The binder covers a largely helical surface of the phage tail assembly protein from Duodenibacillus massiliensis, where exposed hydrophobic side chains lie among polar and charged ones. It is a 66-residue minibinder that meets this surface with a helix, the edge of a sheet and an intervening loop.

Target sequence: MNVVHKLLRPVAFEDKTYDMIPLDLDSLSGRDIKEAKKEFDLANPRKVSMVLSADTDFAAFLAARASKLPVELFDYIPAPDYVAITQAVINYLLFSGWAEAEAQAIKQAKLTVEKEQAEATSTKE

Starting binder sequence: SNRDRYPERVYIKGDFLYVELREGGRTAVIRFWLNEQYSLEKFTPEELDRLIDRMIKVAEVELENQ

The predicted pose of the binder on its target:
Amino acid sequence: MNVVHKLLRPVAFEDKTYDMIPLDLDSLSGRDIKEAKKEFDLANPRKVSMVLSADTDFAAFLAARASKLPVELFDYIPAPDYVAITQAVINYLLFSGWAEAEAQAIKQAKLTVEKEQAEATSTKE
Amino acid sequence: SNRDRYPERVYIKGDFLYVELREGGRTAVIRFWLNEQYSLEKFTPEELDRLIDRMIKVAEVELENQ
């Protein structure tokens, strides 16, 4: 899926002017998702609870990779453009099945922790 | 359990498809943008059901993380 998003107004950033954001979501690989998560975690070190498929901030990191643009640019685009772009990424994650896989992984991790806690409180012996 | 969990709500408002889950005064909402690439006319009933089910699964985890 390849989307060219026209900005509501041109944005100057680092001596360049941007009037559109080209998103090549079909080009995203598993490596891109892993690297976006690393960058996101570095930028948000105290964020504890994560459903990445619903996180607009994470979506911006993926958008940066899909556009080959610096993620900081997205701090300066008009807010309606930011919402549209991040929503396009979330659409992709939902439609591709990645969001479902993430949800299942979170659920499984919680079940594993609950099982370990139940075993740790067992009075066997 | 005495949880006040309501049936999921699935609806369209403006250009978005929404899934809303409510439990114990908490609400999780997941939305999907309906645009030229993802218009309702382009989904088979099976594809739409699958998308809604995926949105429900994400909403369930979001609700639990609140």

Initially, the binder's sheet lies against target Q87, N91, L94 and F95, while its helix passes target E100 and reaches V51 and K110. Every structure and every effect on binding described here is predicted by computation, and none is measured. Each step makes one or more replacements in the template, meaning the best design so far, and is compared with it. Replacements always refer to binder residues.

The first step, F43M, is predicted to boost binding. This loop position touches target F95 with either side chain, but binder L51 now reaches F95 too, while binder Q37 and Y38 lose contact with target M1. Flexible methionine may let its neighbours settle around the target's ring more easily than phenylalanine does. M43 enters the template.

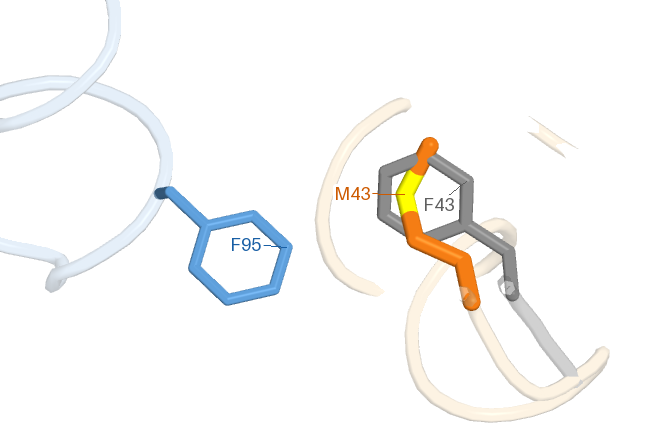
F43M beside target F95, with the old side chain gray, the new one orange and target residues blue, as in all the close-ups. Here and below, any dashes link polar atoms that lie close in one sampled model; the text follows the consensus of the predictions, so the two can differ.

Together, F16W, R54N and K57V bring a predicted boost in binding. On the sheet, W16 keeps the contact with target Q87. On the helix, both salt bridges to target E100 disappear: N54 hydrogen-bonds to the backbone of target L94 instead of F95, and V57 rests against target E100 and Q104. Farther along, binder E62 gains a hydrogen bond to the backbone of target V51, and binder N65 meets target M50. Shorter side chains may seat the helix better, although no replacement is tested alone. All three are carried forward.

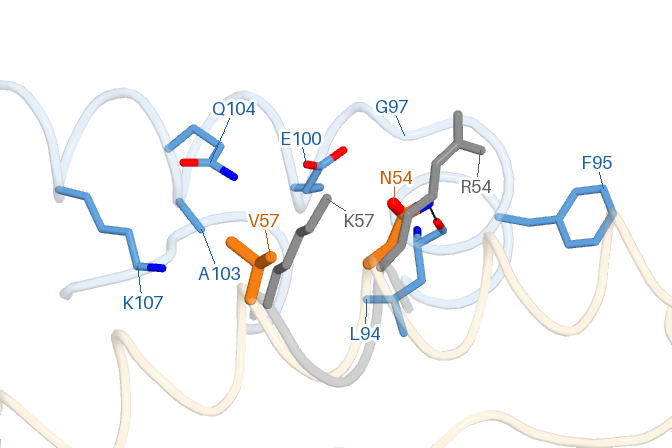
R54N and K57V with target L94, F95, G97, E100, A103, Q104 and K107.

Combining W16N, R31H and N54T leaves predicted binding essentially unchanged. N16 no longer reaches target Q87, but H31, on the edge strand, adds a hydrogen bond to it. T54 exchanges the bond to the target backbone for contacts with L94 and A99, while staying against E100. Gains and losses may cancel, and the template stands.

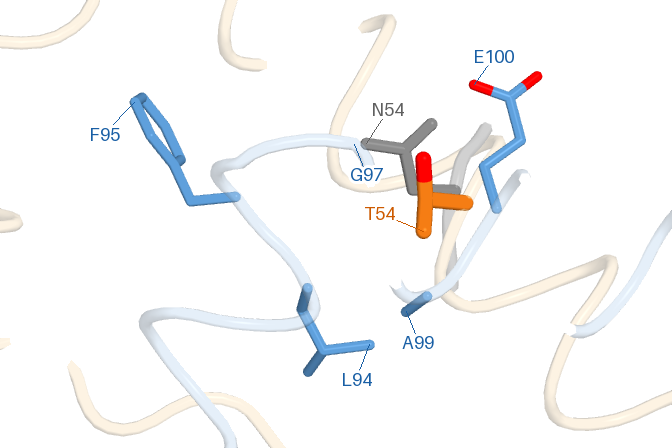
N54T among target L94, F95, G97, A99 and E100.

On its own, W16T is predicted to diminish binding sharply. Threonine lacks the reach of the indole and makes no lasting contact with target Q87, and binder E62 loses its bond to target V51. Since the previous step gave up both interactions without a net cost, the contacts do not fully explain this result. W16 is retained.

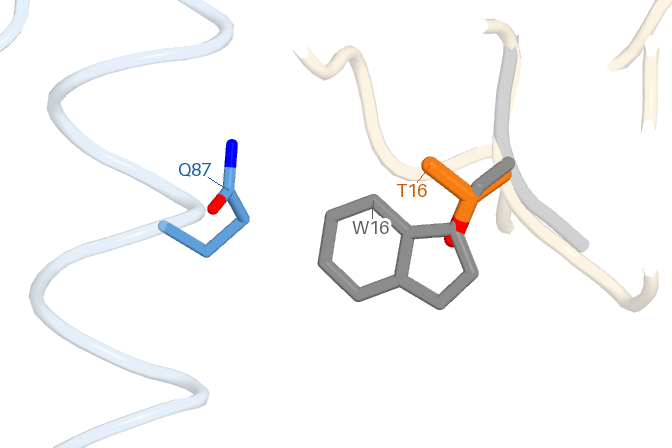
W16T and target Q87.

A large fall in predicted binding follows F32M, Q37V and E62W. On the edge strand, M32 still touches target N91 and L94 but misses F95. V37 in the loop lies by target M1, and W62 in the helix trades its hydrogen bond for contact with target A54. Binder I30 and L51 also lose their contacts with target L94 and F95, respectively, which suggests a loosened hydrophobic centre. None of the three is kept.

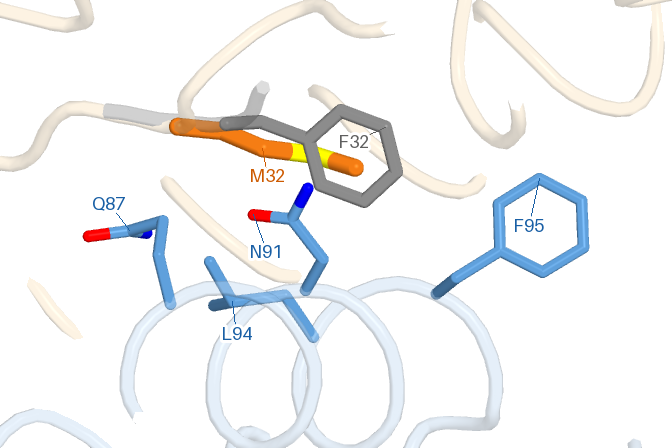
F32M with target Q87, N91, L94 and F95.

The set I30V, R31K and Q37M is predicted to diminish binding. V30 still meets target L94, K31 keeps the main-chain hydrogen bond to target Q87, and M37 extends from target M1 to V3. At the far end of the helix, however, binder E62 loses its bond to target V51 and binder N65 leaves target M50. Slightly altered sheet packing may shift the helix, but the cause is unresolved, and the template is unchanged.

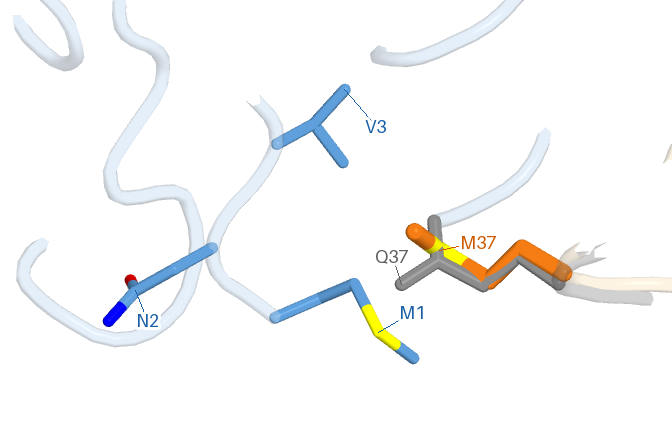
Q37M next to target M1, N2 and V3.

With E23L, N54R and V57K, predicted binding diminishes greatly. Binder position 23, in the sheet, has no lasting target contact in either form. The other two replacements restore the salt bridges to target E100, but the contact with target Q104 goes and the binder's acidic D53 comes near E100. Long basic side chains may fit poorly here despite their complementary charge, though an effect of L23 on the binder's fold cannot be excluded. The variant is dropped.

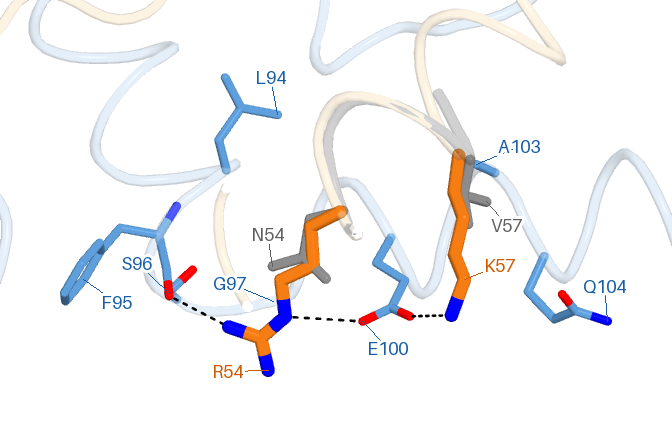
N54R and V57K with target L94, F95, S96, G97, E100, A103 and Q104.

The helix replacements E47L, E62P and E64A are predicted to diminish binding severely, and the binder can no longer be placed reliably. In the template, E47 lies against target F95, E62 bonds to target V51 and E64 only grazes target K110. Proline lacks the amide hydrogen that a helix needs and is a plausible culprit, but it is not tested separately. The template keeps all three glutamates.

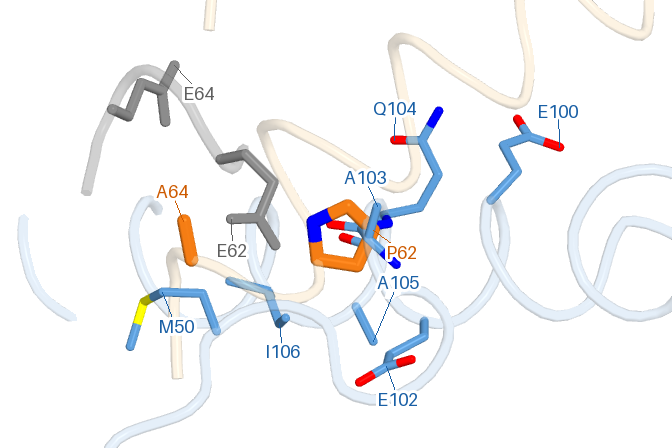
E62P and E64A, overlaid on the template's pose, with target M50, E100 and E102 to I106.

F32W, E62V and E64D likewise diminish predicted binding greatly, leaving the binding mode uncertain. Binder F32 normally fits among target N91, L94 and F95, where a larger indole may not find room. Valine at binder position 62 cannot make glutamate's hydrogen bond, and both valine and aspartate are poorer helix formers than glutamate. These replacements are set aside.

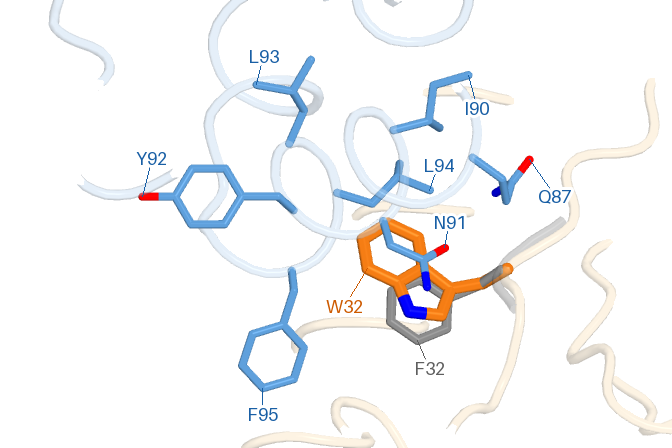
F32W, overlaid on the template's pose, with target Q87 and I90 to F95.

Predicted binding drops steeply with N35L, E47D and L51A, and again no dependable complex emerges. The loop residue N35 only brushes target N91, whereas binder E47 touches target F95 and binder L51 covers both L94 and F95. Shortening these two helix residues probably leaves a gap over the hydrophobic patch, so the loss is chemically unsurprising. The template stays.

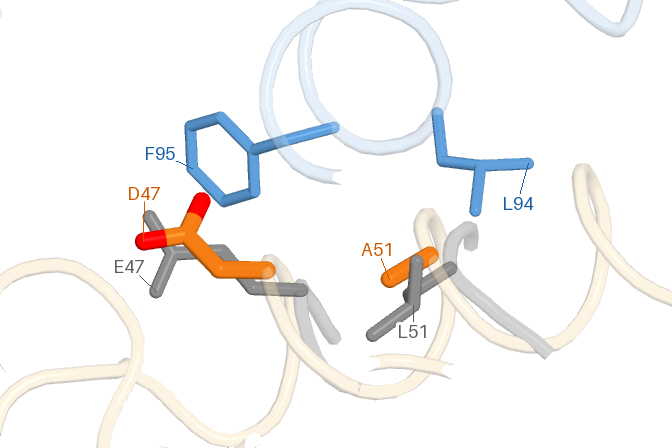
E47D and L51A facing target L94 and F95.

M43W, E60D and N65G make no appreciable difference to predicted binding. W43 remains against target F95, although binder E47 loses that contact, and D60 preserves the salt bridge to target K107. Near the binder's C terminus, G65 gives up the hydrogen bond to target K110 and scarcely reaches M50. These positions appear fairly tolerant, at least in this combination, but nothing is carried forward.

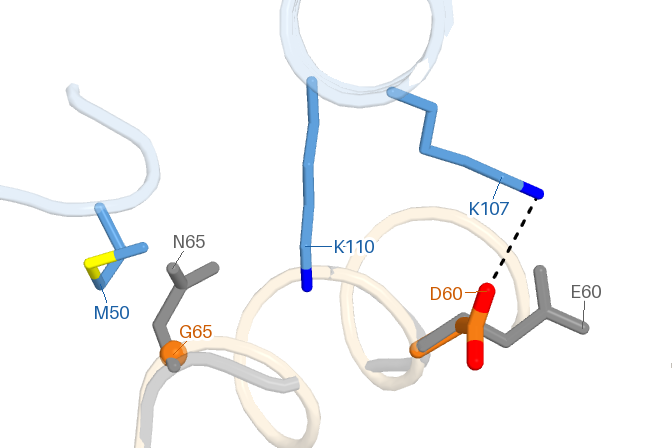
N65G and E60D with target M50, K107 and K110.

Introducing I30D, R31K and E62D is predicted to diminish binding strongly, with no trustworthy placement of the binder. D30 puts a carboxylate where isoleucine meets target L94, and burying that charge is likely to be costly. K31 could in principle keep the main-chain bond to target Q87, while the shorter D62 may not reach the backbone of target V51. The variant is not adopted.

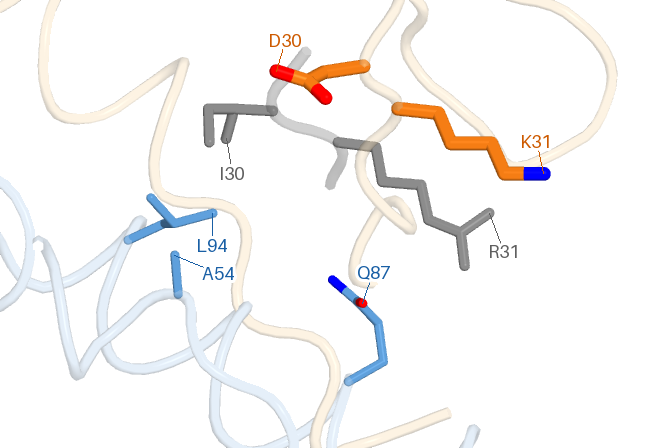
I30D and R31K, overlaid on the template's pose, with target A54, Q87 and L94.

For M43L, V57I and E60Q, the prediction is greatly diminished binding. L43 still touches target F95, and I57 still touches target E100 and Q104. Q60 reduces the salt bridge with target K107 to a neutral hydrogen bond, and binder E62 loses its bond to target V51. The missing charge may matter, given that aspartate is tolerated at position 60, but such modest differences do not clearly account for the size of the loss. The template is retained.

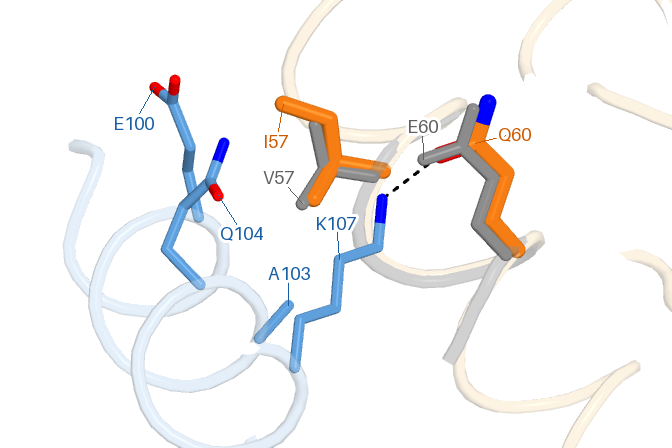
V57I and E60Q with target E100, A103, Q104 and K107.

The single replacement Y38F is predicted to diminish binding. The ring in this binder loop still lies against target M1, N91 and F95, and the only interaction lost is the distant bond from binder E62 to target V51. The hydroxyl may suit a partly exposed position, though the contacts give it no specific role. Y38 remains.

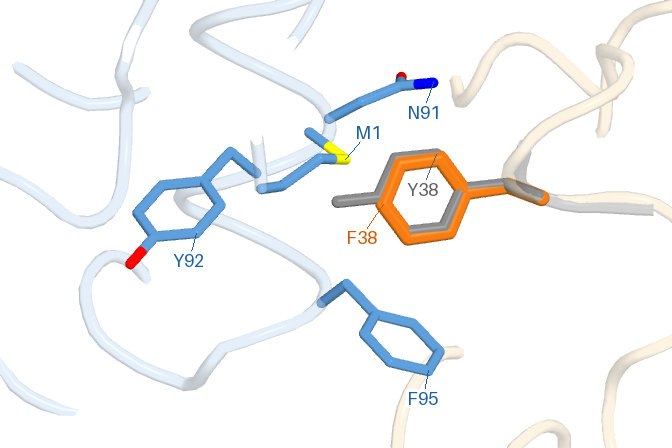
Y38F with target M1, N91, Y92 and F95.

Binding is predicted to diminish substantially with F32M, N54R and E64S. R54 regains its salt bridge to target E100, and S64 hydrogen-bonds to target K110. Meanwhile M32 again misses target F95, and binder R31 again loses its main-chain bond to target Q87. That repetition suggests the phenyl ring helps to position the edge strand, in a way that new polar contacts do not replace. All three are discarded.

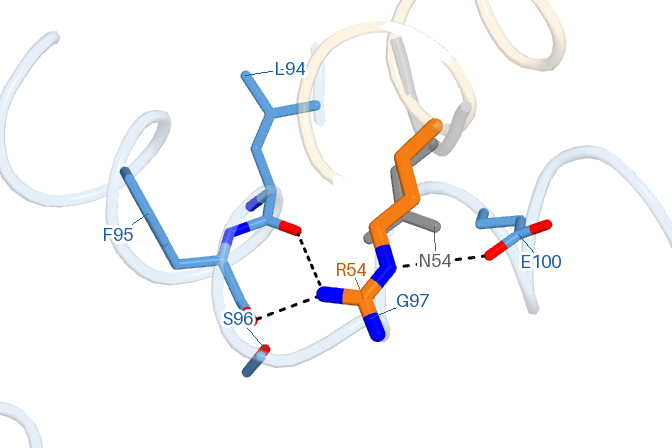
N54R with target L94, F95, S96, G97 and E100.

P7G, W16T and R31P are jointly predicted to boost binding. Position 7, in the binder's first strand, has no steady target contact before or after. T16 gives up target Q87, and P31 loses the main-chain bond to that residue and only skims target L94. Binder W33, however, moves off target A84 and onto I90 and N91. A reseated edge strand may explain the gain, and the contrast with W16T alone shows how much a replacement can depend on its companions. This variant becomes the template.

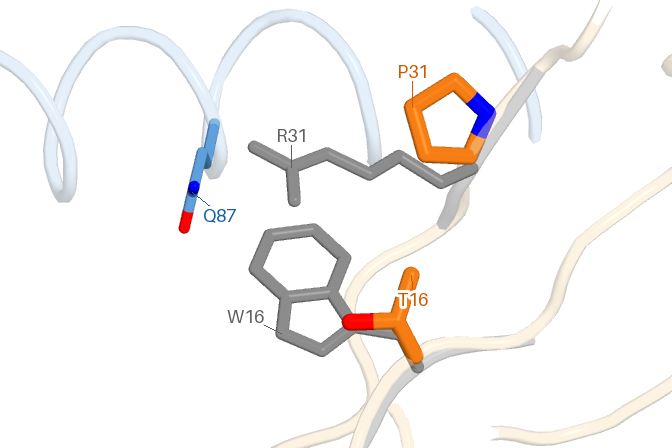
R31P and W16T near target Q87.

By itself, L51Y is predicted to diminish binding drastically, and the binder's position becomes uncertain. The leucine it replaces projects from the helix onto target L94 and F95. Tyrosine is probably too bulky for this pocket, and it brings a hydroxyl into nonpolar surroundings. The template keeps L51.

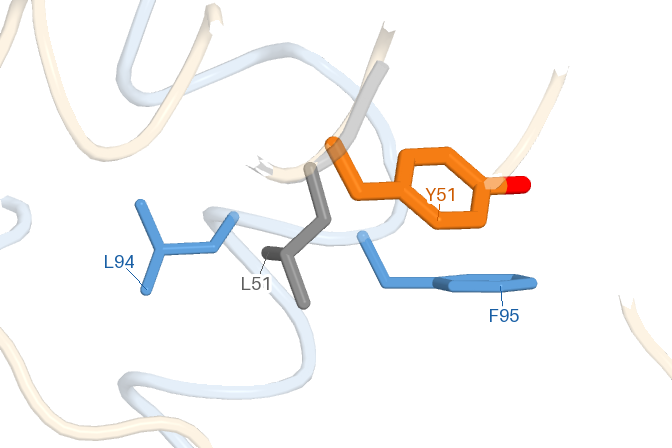
Binder L51Y facing target L94 and F95.

Restoring starting residues through T16F, P31R and N54R diminishes predicted binding. F16 and R31 recover their interactions with target Q87, and R54 its salt bridge to target E100. In exchange, binder W33 loses its packing against target I90 and N91, and binder E62 its bond to target V51. The restored contacts seem to be worth less than the fit they displace, and the template stands.

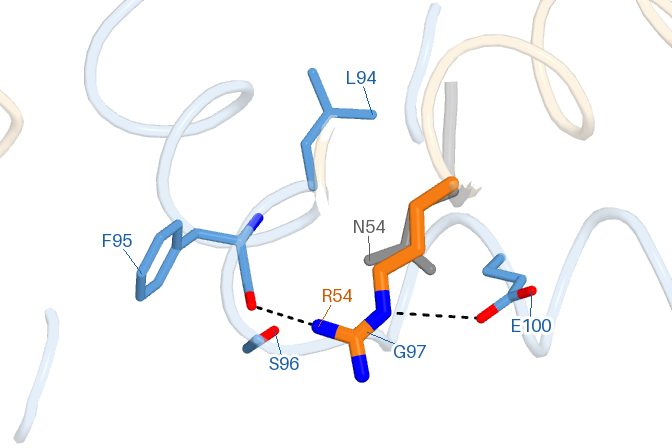
N54R with target L94, F95, S96, G97 and E100.

The best design overall carries P7G, F16T, R31P, F43M, R54N and K57V relative to the start. It is predicted to bind far better than the starting binder, with a confidently modelled interface.

Final binder sequence: SNRDRYGERVYIKGDTLYVELREGGRTAVIPFWLNEQYSLEKMTPEELDRLIDNMIVVAEVELENQ

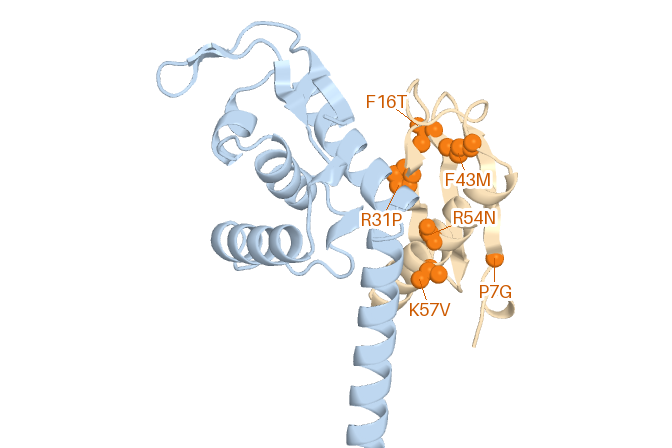
The whole final complex, with the target pale blue, the binder pale orange and side chains that differ from the start as orange spheres.

The predictions favor a binder that encloses target L94 and F95 with nonpolar side chains of the right size: I30, F32, M43, L51 and M55, with tyrosine preferred to phenylalanine at position 38. Beside them, binder W33 lies along target Q87, I90 and N91 and hydrogen-bonds to N91 through its main chain. Threonine at binder position 16 is favored only in the company of G7 and P31.

Along the helix, the predictions favor compact, uncharged residues at binder positions 54 and 57 opposite target E100, valines at 58 and 61 against target V51, A99, A103 and I106, an acid at 60 for target K107, and glutamate at 62 for the backbone of target V51. They argue against tyrosine at binder position 51 and, less directly because these replacements come only in groups, against alanine there, charge at 30, methionine or tryptophan at 32, proline within the helix, and arginine at 54. On this surface, close fit appears to count for more in the predictions than added salt bridges to target E100.